The target was a Cryobacterium protein containing an Activator of Hsp90 ATPase homologue 1/2-like C-terminal domain.

Target sequence: MDVNSNLSPQRGRALGARSARSYTHGMERRQFSIEVAAPAAVVWSTMFDESTYRQWTSVFTPDSYFEGTWQPGTEIRFLGSSPEGAGSGMTGVFGVITDHRPYEFVAIEYQGQIVNDADDISSPEAQQLIGARESYTFVQNDGSTTVTIDVDTADNYDQILSELWPKGLAKLKELAEAAVARRQPDQP

The site brought together helical residues from Asp155 to Lys167, a patch from Ser58 to Pro62, the Ser82 to Gly85 loop, and nearby residues including Thr91, Val115 and Glu125. The binder was a three-helix, 64-residue minibinder.

Starting binder: MSEKVKQHFRSAKWAAYFLSAEGAELFVRHLRRLAKEQGLEKNPEAVEAIDFLARVAERARRRQ

Backbone model:
């Protein structure tokens, strides 16, 4: 998953079900999509394999990676090392996989952030993130796949993410289409 | 300044932990625009957040 998506939490949901959550008027569900000339299995593996994951997500975060198995009900962590002066530990966000259907769909609900190796579920920044949802949908038609990202975005990140998501998806497209070309020449 | 506006500037420190150079540069431009729109160009919190993130963006760019 994309670390910048992990930085796009919704503020505010119905309070009381998990922990205090803040949700503002400007928290919106945003959608981004791109058509990729590759089968869904290729696009999926390009998105989630460690090497190509780092490449397309570098638009958002250098050296990004994830820890987790993607199985529903399990935790996933999206991590990166801080640049100079931010501390020596890992930083990132964590959540729970709410759905995982290989080559078709994956969904995450965020539960907190990680600052300098420590989980944070109580700061205003962490509270803004709790309950934010992110999902990726893959729909294949013939030899092409439409990838759709649905993400809850907070006001303070909305413009930045609206500029970066298309660039990240363009890089994903480039990588997946190159992978198809290496396997076999396209048929007329 | 409203709490919603304050959150934008407070986010600068968190953004510095994660964003690429390009992302940080976009956020600096966003914060400068917001400060101008809200009359906060000399507000200490806004100035500090913008200056901090701008330095982070510059360092990140040099590493790329």
């Amino acid at each position: 998953m994309d670390v910048n998506s992990n930085l796009s939490p919704q503020r505010g949901r119905a309070l009381g079900a998990r922990s205090a959550r803040s949700y503002t008027h400007g928290m919106e569900r945003r959608q981004f999509s791109i058509e990729v000339a590759a089968p869904a299995a290729v696009v999926w593996s390009t998105m989630f394999d460690e090497s190509t994951y780092r490449q397309w997500t570098s638009v958002f975060t250098p050296d990004s990676y994830f820890e987790g198995t993607w199985q529903p009900g399990t935790e996933i962590r999206f991590l990166g090392s801080s640049p100079e002066g931010a501390g020596s530990g890992m930083t990132g966000v964590f959540g729970v996989i709410t759905d995982h259907r290989p080559y078709e769909f994956v969904a995450i609900e965020y539960q907190g952030q990680i600052v300098n190796d420590a989980d944070d579920i109580s700061s205003p920044e962490a509270q803004q993130l709790i309950g934010a949802r992110e999902s990726y949908t893959f729909v294949q038609n013939d030899g092409s796949t439409t990838v759709t990202i649905d993400v809850d975005t907070a006001d303070n990140y909305d413009q930045i993410l609206s500029e970066l998501w298309p660039k990240g998806l363009a890089k994903l497209k480039e990588l997946a289409e190159a992978a198809v070309a290496r396997r076999q020449p396209d048929q007329p | 300044m409203s709490e919603k506006v304050k959150q934008h500037f407070r986010s600068a420190k968190w953004a510095a932990y994660f964003l690429s150079a390009e992302g940080a540069e976009l956020f600096v431009r966003h914060l400068r625009r917001l400060a101008k729109e809200q009359g906060l160009e000399k507000n200490p919190e806004a100035v500090e957040a913008i200056d901090f993130l701008a330095r982070v963006a510059e360092r990140a760019r040099r590493r790329q």

All structures and binding effects here were computed, not measured. Each trial edited the best binder so far, called the parent, and was compared with it.

## Trial 1: Positions 7, 18 and 19

Per the model, arginine in place of Gln7, isoleucine in place of Phe18 and lysine in place of Leu19 probably impaired recognition severely. Phe18 had rested on the target's Thr91, while the other two only grazed the surface. No reliable pose emerged to show which edit mattered.

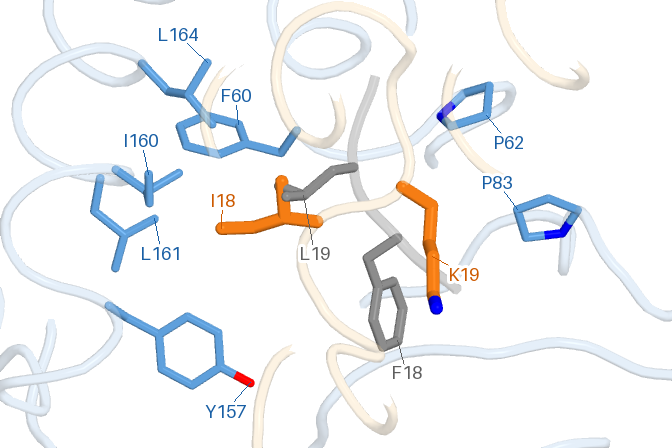
Isoleucine 18 and lysine 19 near target Phe60, Pro62 and Ile160, with old side chains gray, new ones orange and target residues blue. Throughout, dashed lines are the polar contacts of just the one model drawn; a bond that most other predictions lack is treated as absent in the text.

## Trial 2: Positions 8, 11 and 18

The variant with leucine in place of His8, threonine in place of Ser11 and isoleucine in place of Phe18 lost much of its predicted affinity. His8 and Ser11 had both met the target's Asp155 to Lys167 region at Asn156. The model again could not place the binder confidently. Both trials shared Ile18, but neither isolated it.

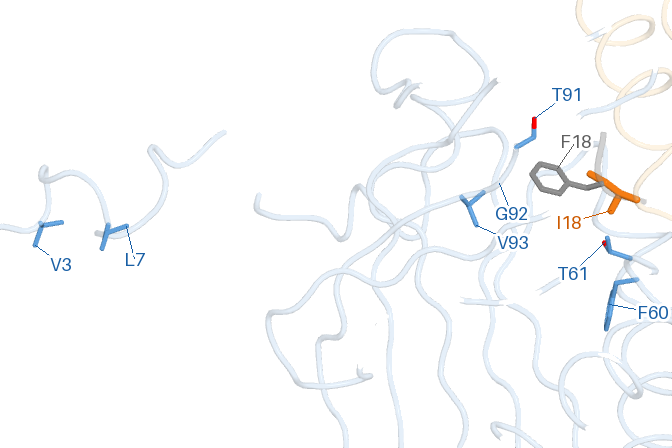
Isoleucine 18 near target Phe60, Thr61 and Thr91.

## Trial 3: Position 18

Grafting on tryptophan in place of Phe18 improved the modelled grip. The backbone hydrogen bond to the target's Thr61 survived, and the larger ring traded Thr91 for Tyr157 and Leu161, probably burying more hydrophobic surface. The binder's Trp14, Ala16 and Tyr17 also gained contacts. This became the parent.

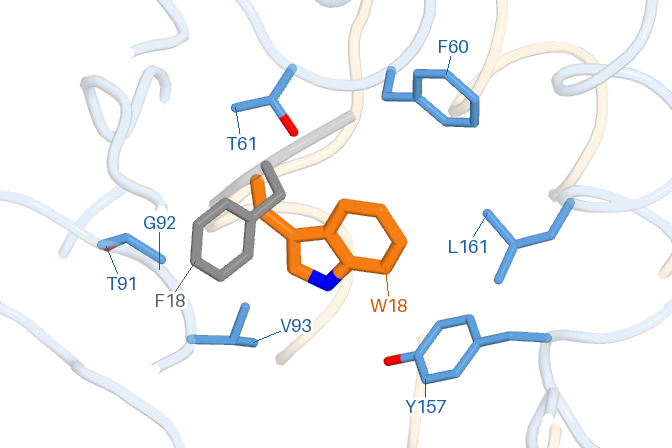
Tryptophan 18 with target Thr61, Tyr157 and Leu161.

## Trial 4: Position 17

With arginine in place of Tyr17, predicted affinity was far lower. Tyrosine had lain against the target's Gly85 and Val115, with a backbone hydrogen bond to Ser82. Arginine made only a backbone bond to Thr91, and the binder's Trp18 lost the target's Leu161, suggesting disturbed packing nearby.

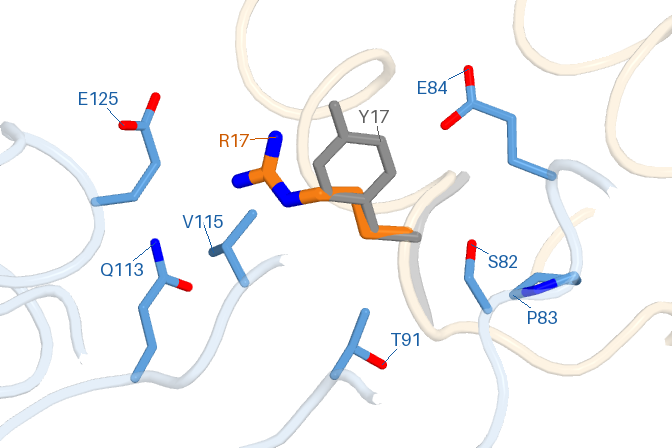
Arginine 17 near target Ser82, Thr91 and Val115.

## Trial 5: Positions 7, 26 and 27

Histidine in place of Gln7, valine in place of Leu26 and asparagine in place of Phe27 greatly destabilized the modelled complex. Leu26 and Phe27 had covered the target's Ile160 and its neighbours. Shrinking both may have removed hydrophobic support, though no dependable pose was available to check.

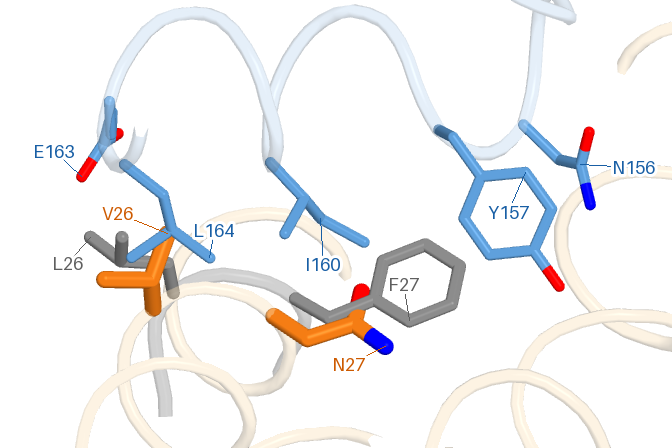
Valine 26 and asparagine 27 near target Tyr157, Ile160 and Leu164.

## Trial 6: Positions 7, 16 and 18

According to the model, methionine in place of Gln7, serine in place of Ala16 and proline in place of Trp18 probably harmed recognition badly. Met7 reached more target surface, but Ser16 lost the target's Glu84, and Pro18 gave up the Thr61 bond and the tryptophan's packing. Proline lacks a backbone NH and disrupts helices, making it a plausible culprit.

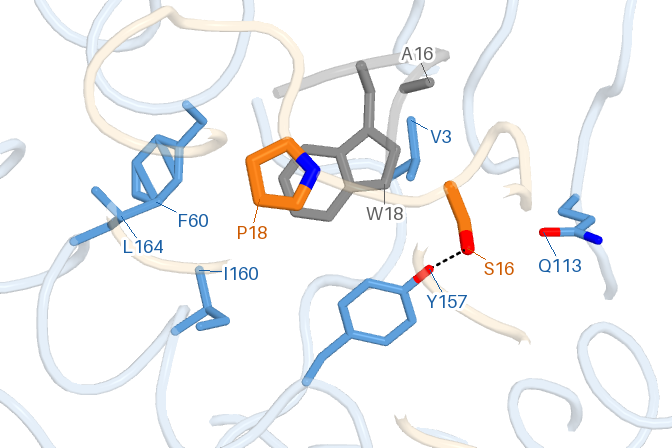
Proline 18 and serine 16 near target Phe60, Gln113 and Tyr157, with the old binder laid onto the new pose.

## Trial 7: Positions 17, 18 and 20

The variant with arginine in place of Tyr17, asparagine in place of Trp18 and threonine in place of Ser20 gained predicted affinity. This time Arg17 kept the contacts with target Ser82 and Val115 and formed a salt bridge to Glu125. Asn18 held the Thr61 backbone bond and hydrogen-bonded to Thr91. Thr20 lost the bond to Val59 but nestled against Thr61 and Pro62.

Arg17 alone had fared badly, so its value apparently depended on its neighbours, perhaps on room left by the smaller residue 18. All three edits were carried forward.

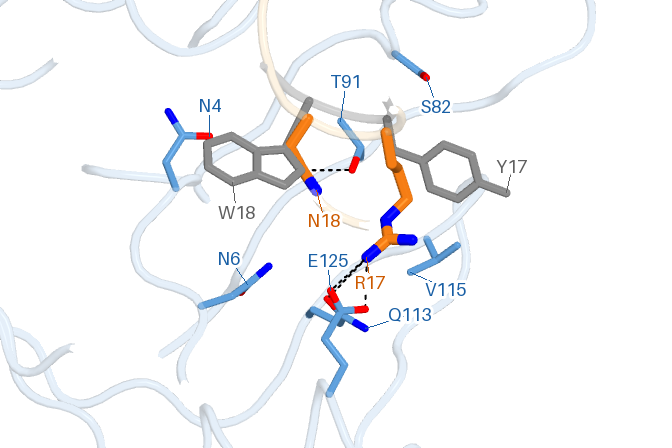
Asparagine 18 and arginine 17 with target Ser82, Thr91, Val115 and Glu125.

## Trial 8: Position 8

Putting leucine in place of His8 loosened the predicted grip. Histidine had hydrogen-bonded to the target's Asp155 and touched Asn156. Leucine cannot make that bond and found no lasting contact, and the binder's Lys4 and Gln7 also lost their partners. This polar patch seemed to need a polar side chain.

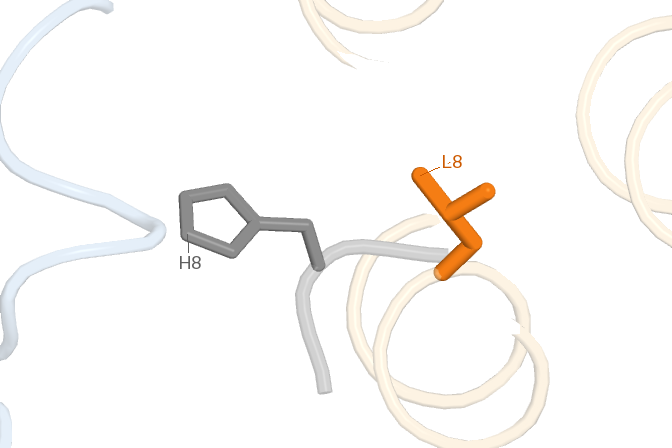
Leucine 8, with the old binder laid onto the new pose and no target residue close enough to draw.

## Trial 9: Positions 17, 26 and 30

With lysine in place of Arg17, isoleucine in place of Leu26 and tyrosine in place of His30, computed affinity fell sharply. Ile26 and Tyr30 kept their predecessors' contacts, whereas Lys17 lost the target's Val115 and Glu125. That suggested positive charge alone could not replace arginine, though the edit was not isolated.

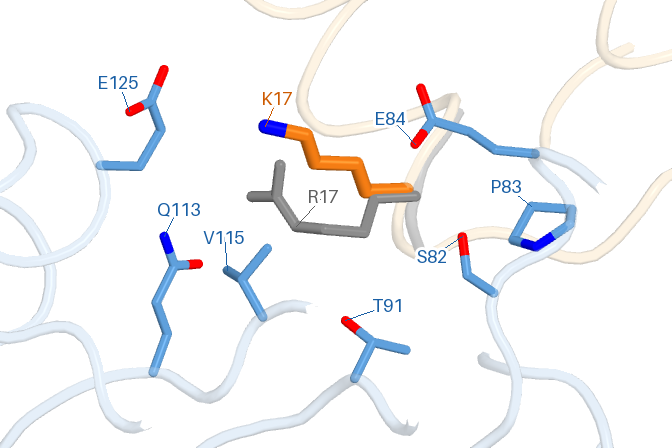
Lysine 17 near target Ser82, Val115 and Glu125.

## Trial 10: Position 4

Arginine in place of Lys4 left the modelled complex about as stable as before. It added a salt bridge to the target's Asp155, which lysine had simply touched. Competition from water may have limited the benefit, and the edit was not kept.

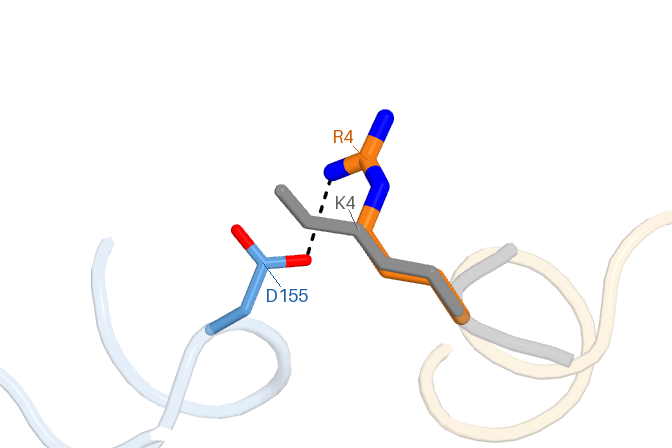
Arginine 4 with target Asp155.

## Trial 11: Positions 17, 18 and 56

Per the model, glutamine in place of Arg17, aspartate in place of Asn18 and phenylalanine in place of Val56 probably impaired recognition. The binder adopted a different pose, with Gln17 and Phe56 making no stable contact and Asp18 bonding through its backbone to the target's Ala181. Losing the links to Glu125 and Thr91 may have unseated it.

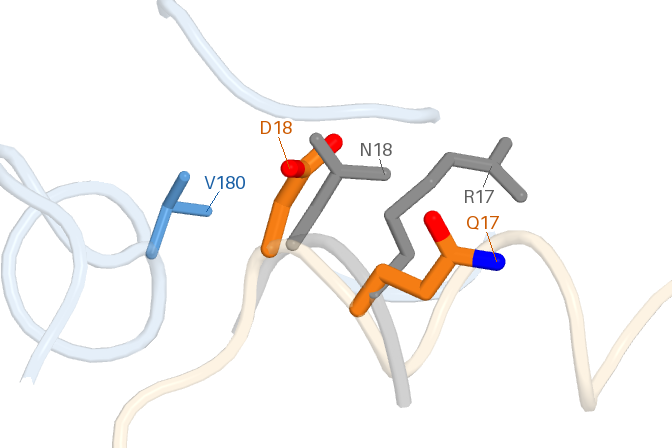
Aspartate 18 and glutamine 17 with target Val180, the old binder laid onto the new pose.

## Trial 12: Position 58

The variant with alanine in place of Glu58 roughly kept its predicted affinity. Neither side chain engaged the target consistently, which fitted the neutral result. The parent was retained.

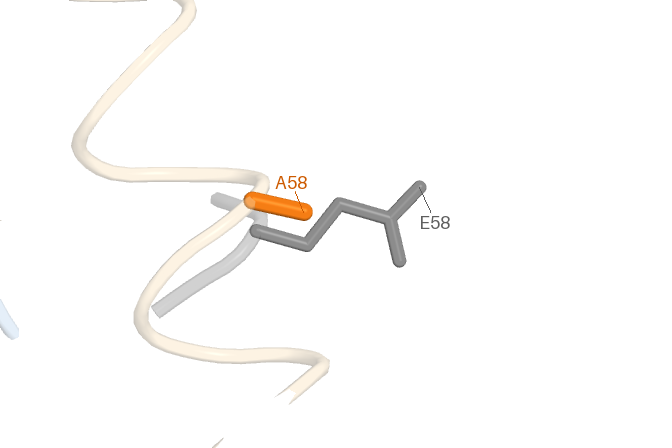
Alanine 58, with no target residue close enough to draw.

## Trial 13: Positions 4, 24 and 56

Adding arginine in place of Lys4, glutamine in place of Ala24 and arginine in place of Val56 tightened the predicted grip. Arg4 again paired with the target's Asp155, and Gln24 brushed Pro83. Arg56 formed a salt bridge with Glu84, which valine had scarcely reached. Since Arg4 alone had been neutral, Arg56 was a likely contributor, although untested on its own. All three entered the parent.

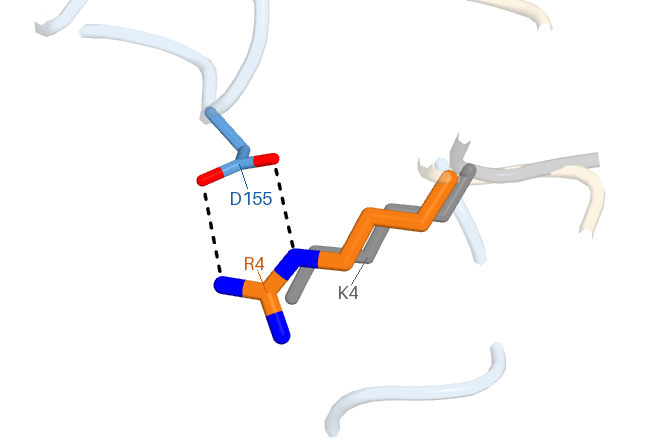
Arginine 4 beside target Asp155.

## Trial 14: Position 26

With histidine in place of Leu26, predicted affinity was lower. Histidine hydrogen-bonded to the target's Lys167 but gave up leucine's packing on Ile160 and Glu163. The polar bond apparently did not repay the lost nonpolar contact.

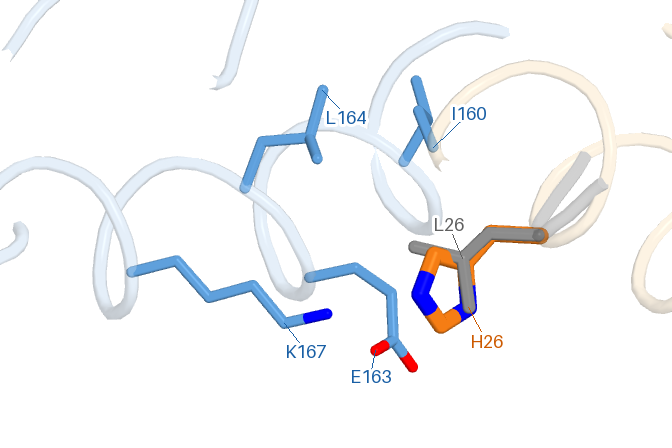
Histidine 26 near target Ile160, Glu163 and Lys167.

## Trial 15: Positions 4, 18 and 63

Lysine in place of Arg4, lysine in place of Asn18 and leucine in place of Arg63 strongly destabilized the predicted complex. The old side chains had bonded to the target's Asp155, Thr91 and Pro83 backbone, respectively. No trustworthy pose remained. Lys4 had been tolerated earlier, which pointed toward the other two edits.

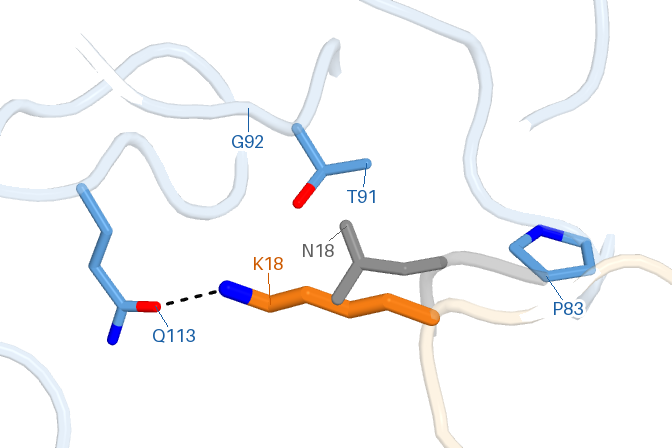
Lysine 18 near target Pro83, Thr91 and Gln113.

## Trial 16: Positions 19, 20 and 22

In the model, methionine in place of Leu19, glycine in place of Thr20 and aspartate in place of Glu22 probably weakened recognition greatly. Met19 still touched the target's Ile160. Gly20 kept the backbone bond to Phe60 but lost the packing on Thr61 and Pro62, and the shorter Asp22 no longer paired with Lys167. The binder's Arg17 also lost its salt bridge, so the damage may have been spread out.

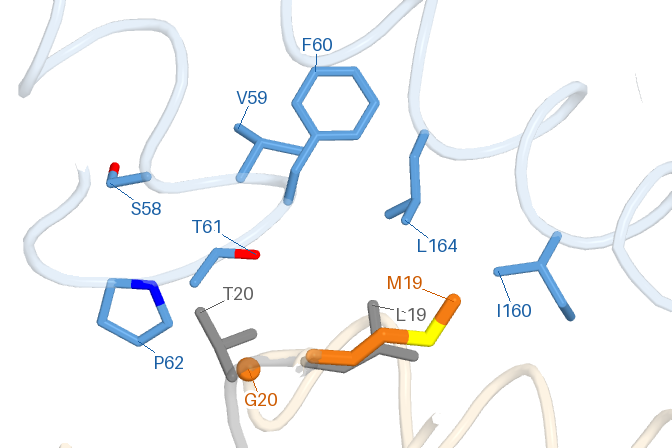
Glycine 20 and methionine 19 near target Phe60, Thr61, Pro62 and Ile160.

## Trial 17: Position 26

The variant with methionine in place of Leu26 held about the same predicted affinity. Methionine kept the target's Ile160 and Glu163 and extended to Leu164 and Lys167, while the binder's Glu22 lost its salt bridge. The changes may have cancelled, and leucine stayed.

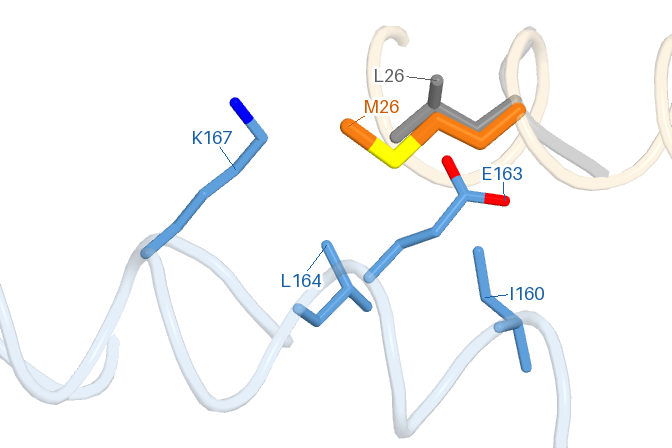
Methionine 26 with target Ile160, Glu163, Leu164 and Lys167.

## What this target wants

The best design came from trial 13. It ranked far above the start in predicted binding, with a confidently modelled interface, and carried the new residues Arg4, Arg17, Asn18, Thr20, Gln24 and Arg56.

Final binder: MSERVKQHFRSAKWAARNLTAEGQELFVRHLRRLAKEQGLEKNPEAVEAIDFLARRAERARRRQ

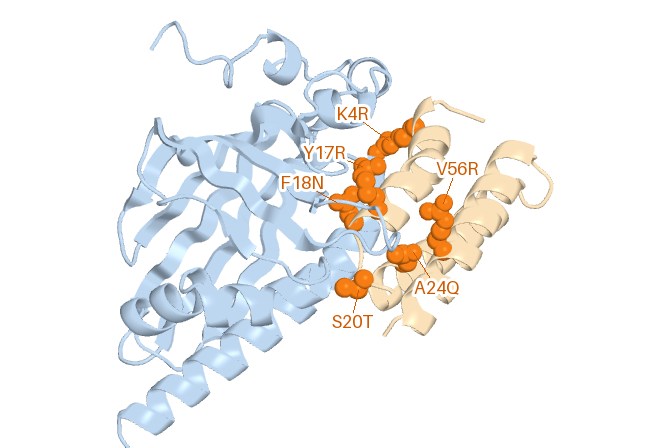
The final complex, with the target pale blue, the binder pale orange and side chains that differ from the start as orange spheres.

The predictions favored binder Arg17, Asn18 and Thr20 as a set: arginine reaching the target's Glu125, a compact hydrogen-bonding side chain at Thr91, and threonine against Thr61 and Pro62, supported by backbone bonds to Phe60, Thr61 and Ser82. Tryptophan also suited position 18 when paired with Tyr17.

Around the target's Ile160, they favored hydrophobic cover from binder Trp14, Leu19, Phe27 and a leucine or methionine at 26. Elsewhere they favored complementary polar partners: binder His8 at target Asp155, Glu22 at Lys167 and Arg56 at Glu84, though support for the last two came only from combined edits. Position 4 accepted lysine or arginine.

The predictions argued against leucine at 8, histidine at 26, and arginine at 17 introduced alone beside Trp18. Isoleucine, proline, aspartate and lysine at 18 appeared only in poorer combinations and deserve caution. An added salt bridge or hydrogen bond did not by itself ensure better predicted binding, especially when it cost existing packing.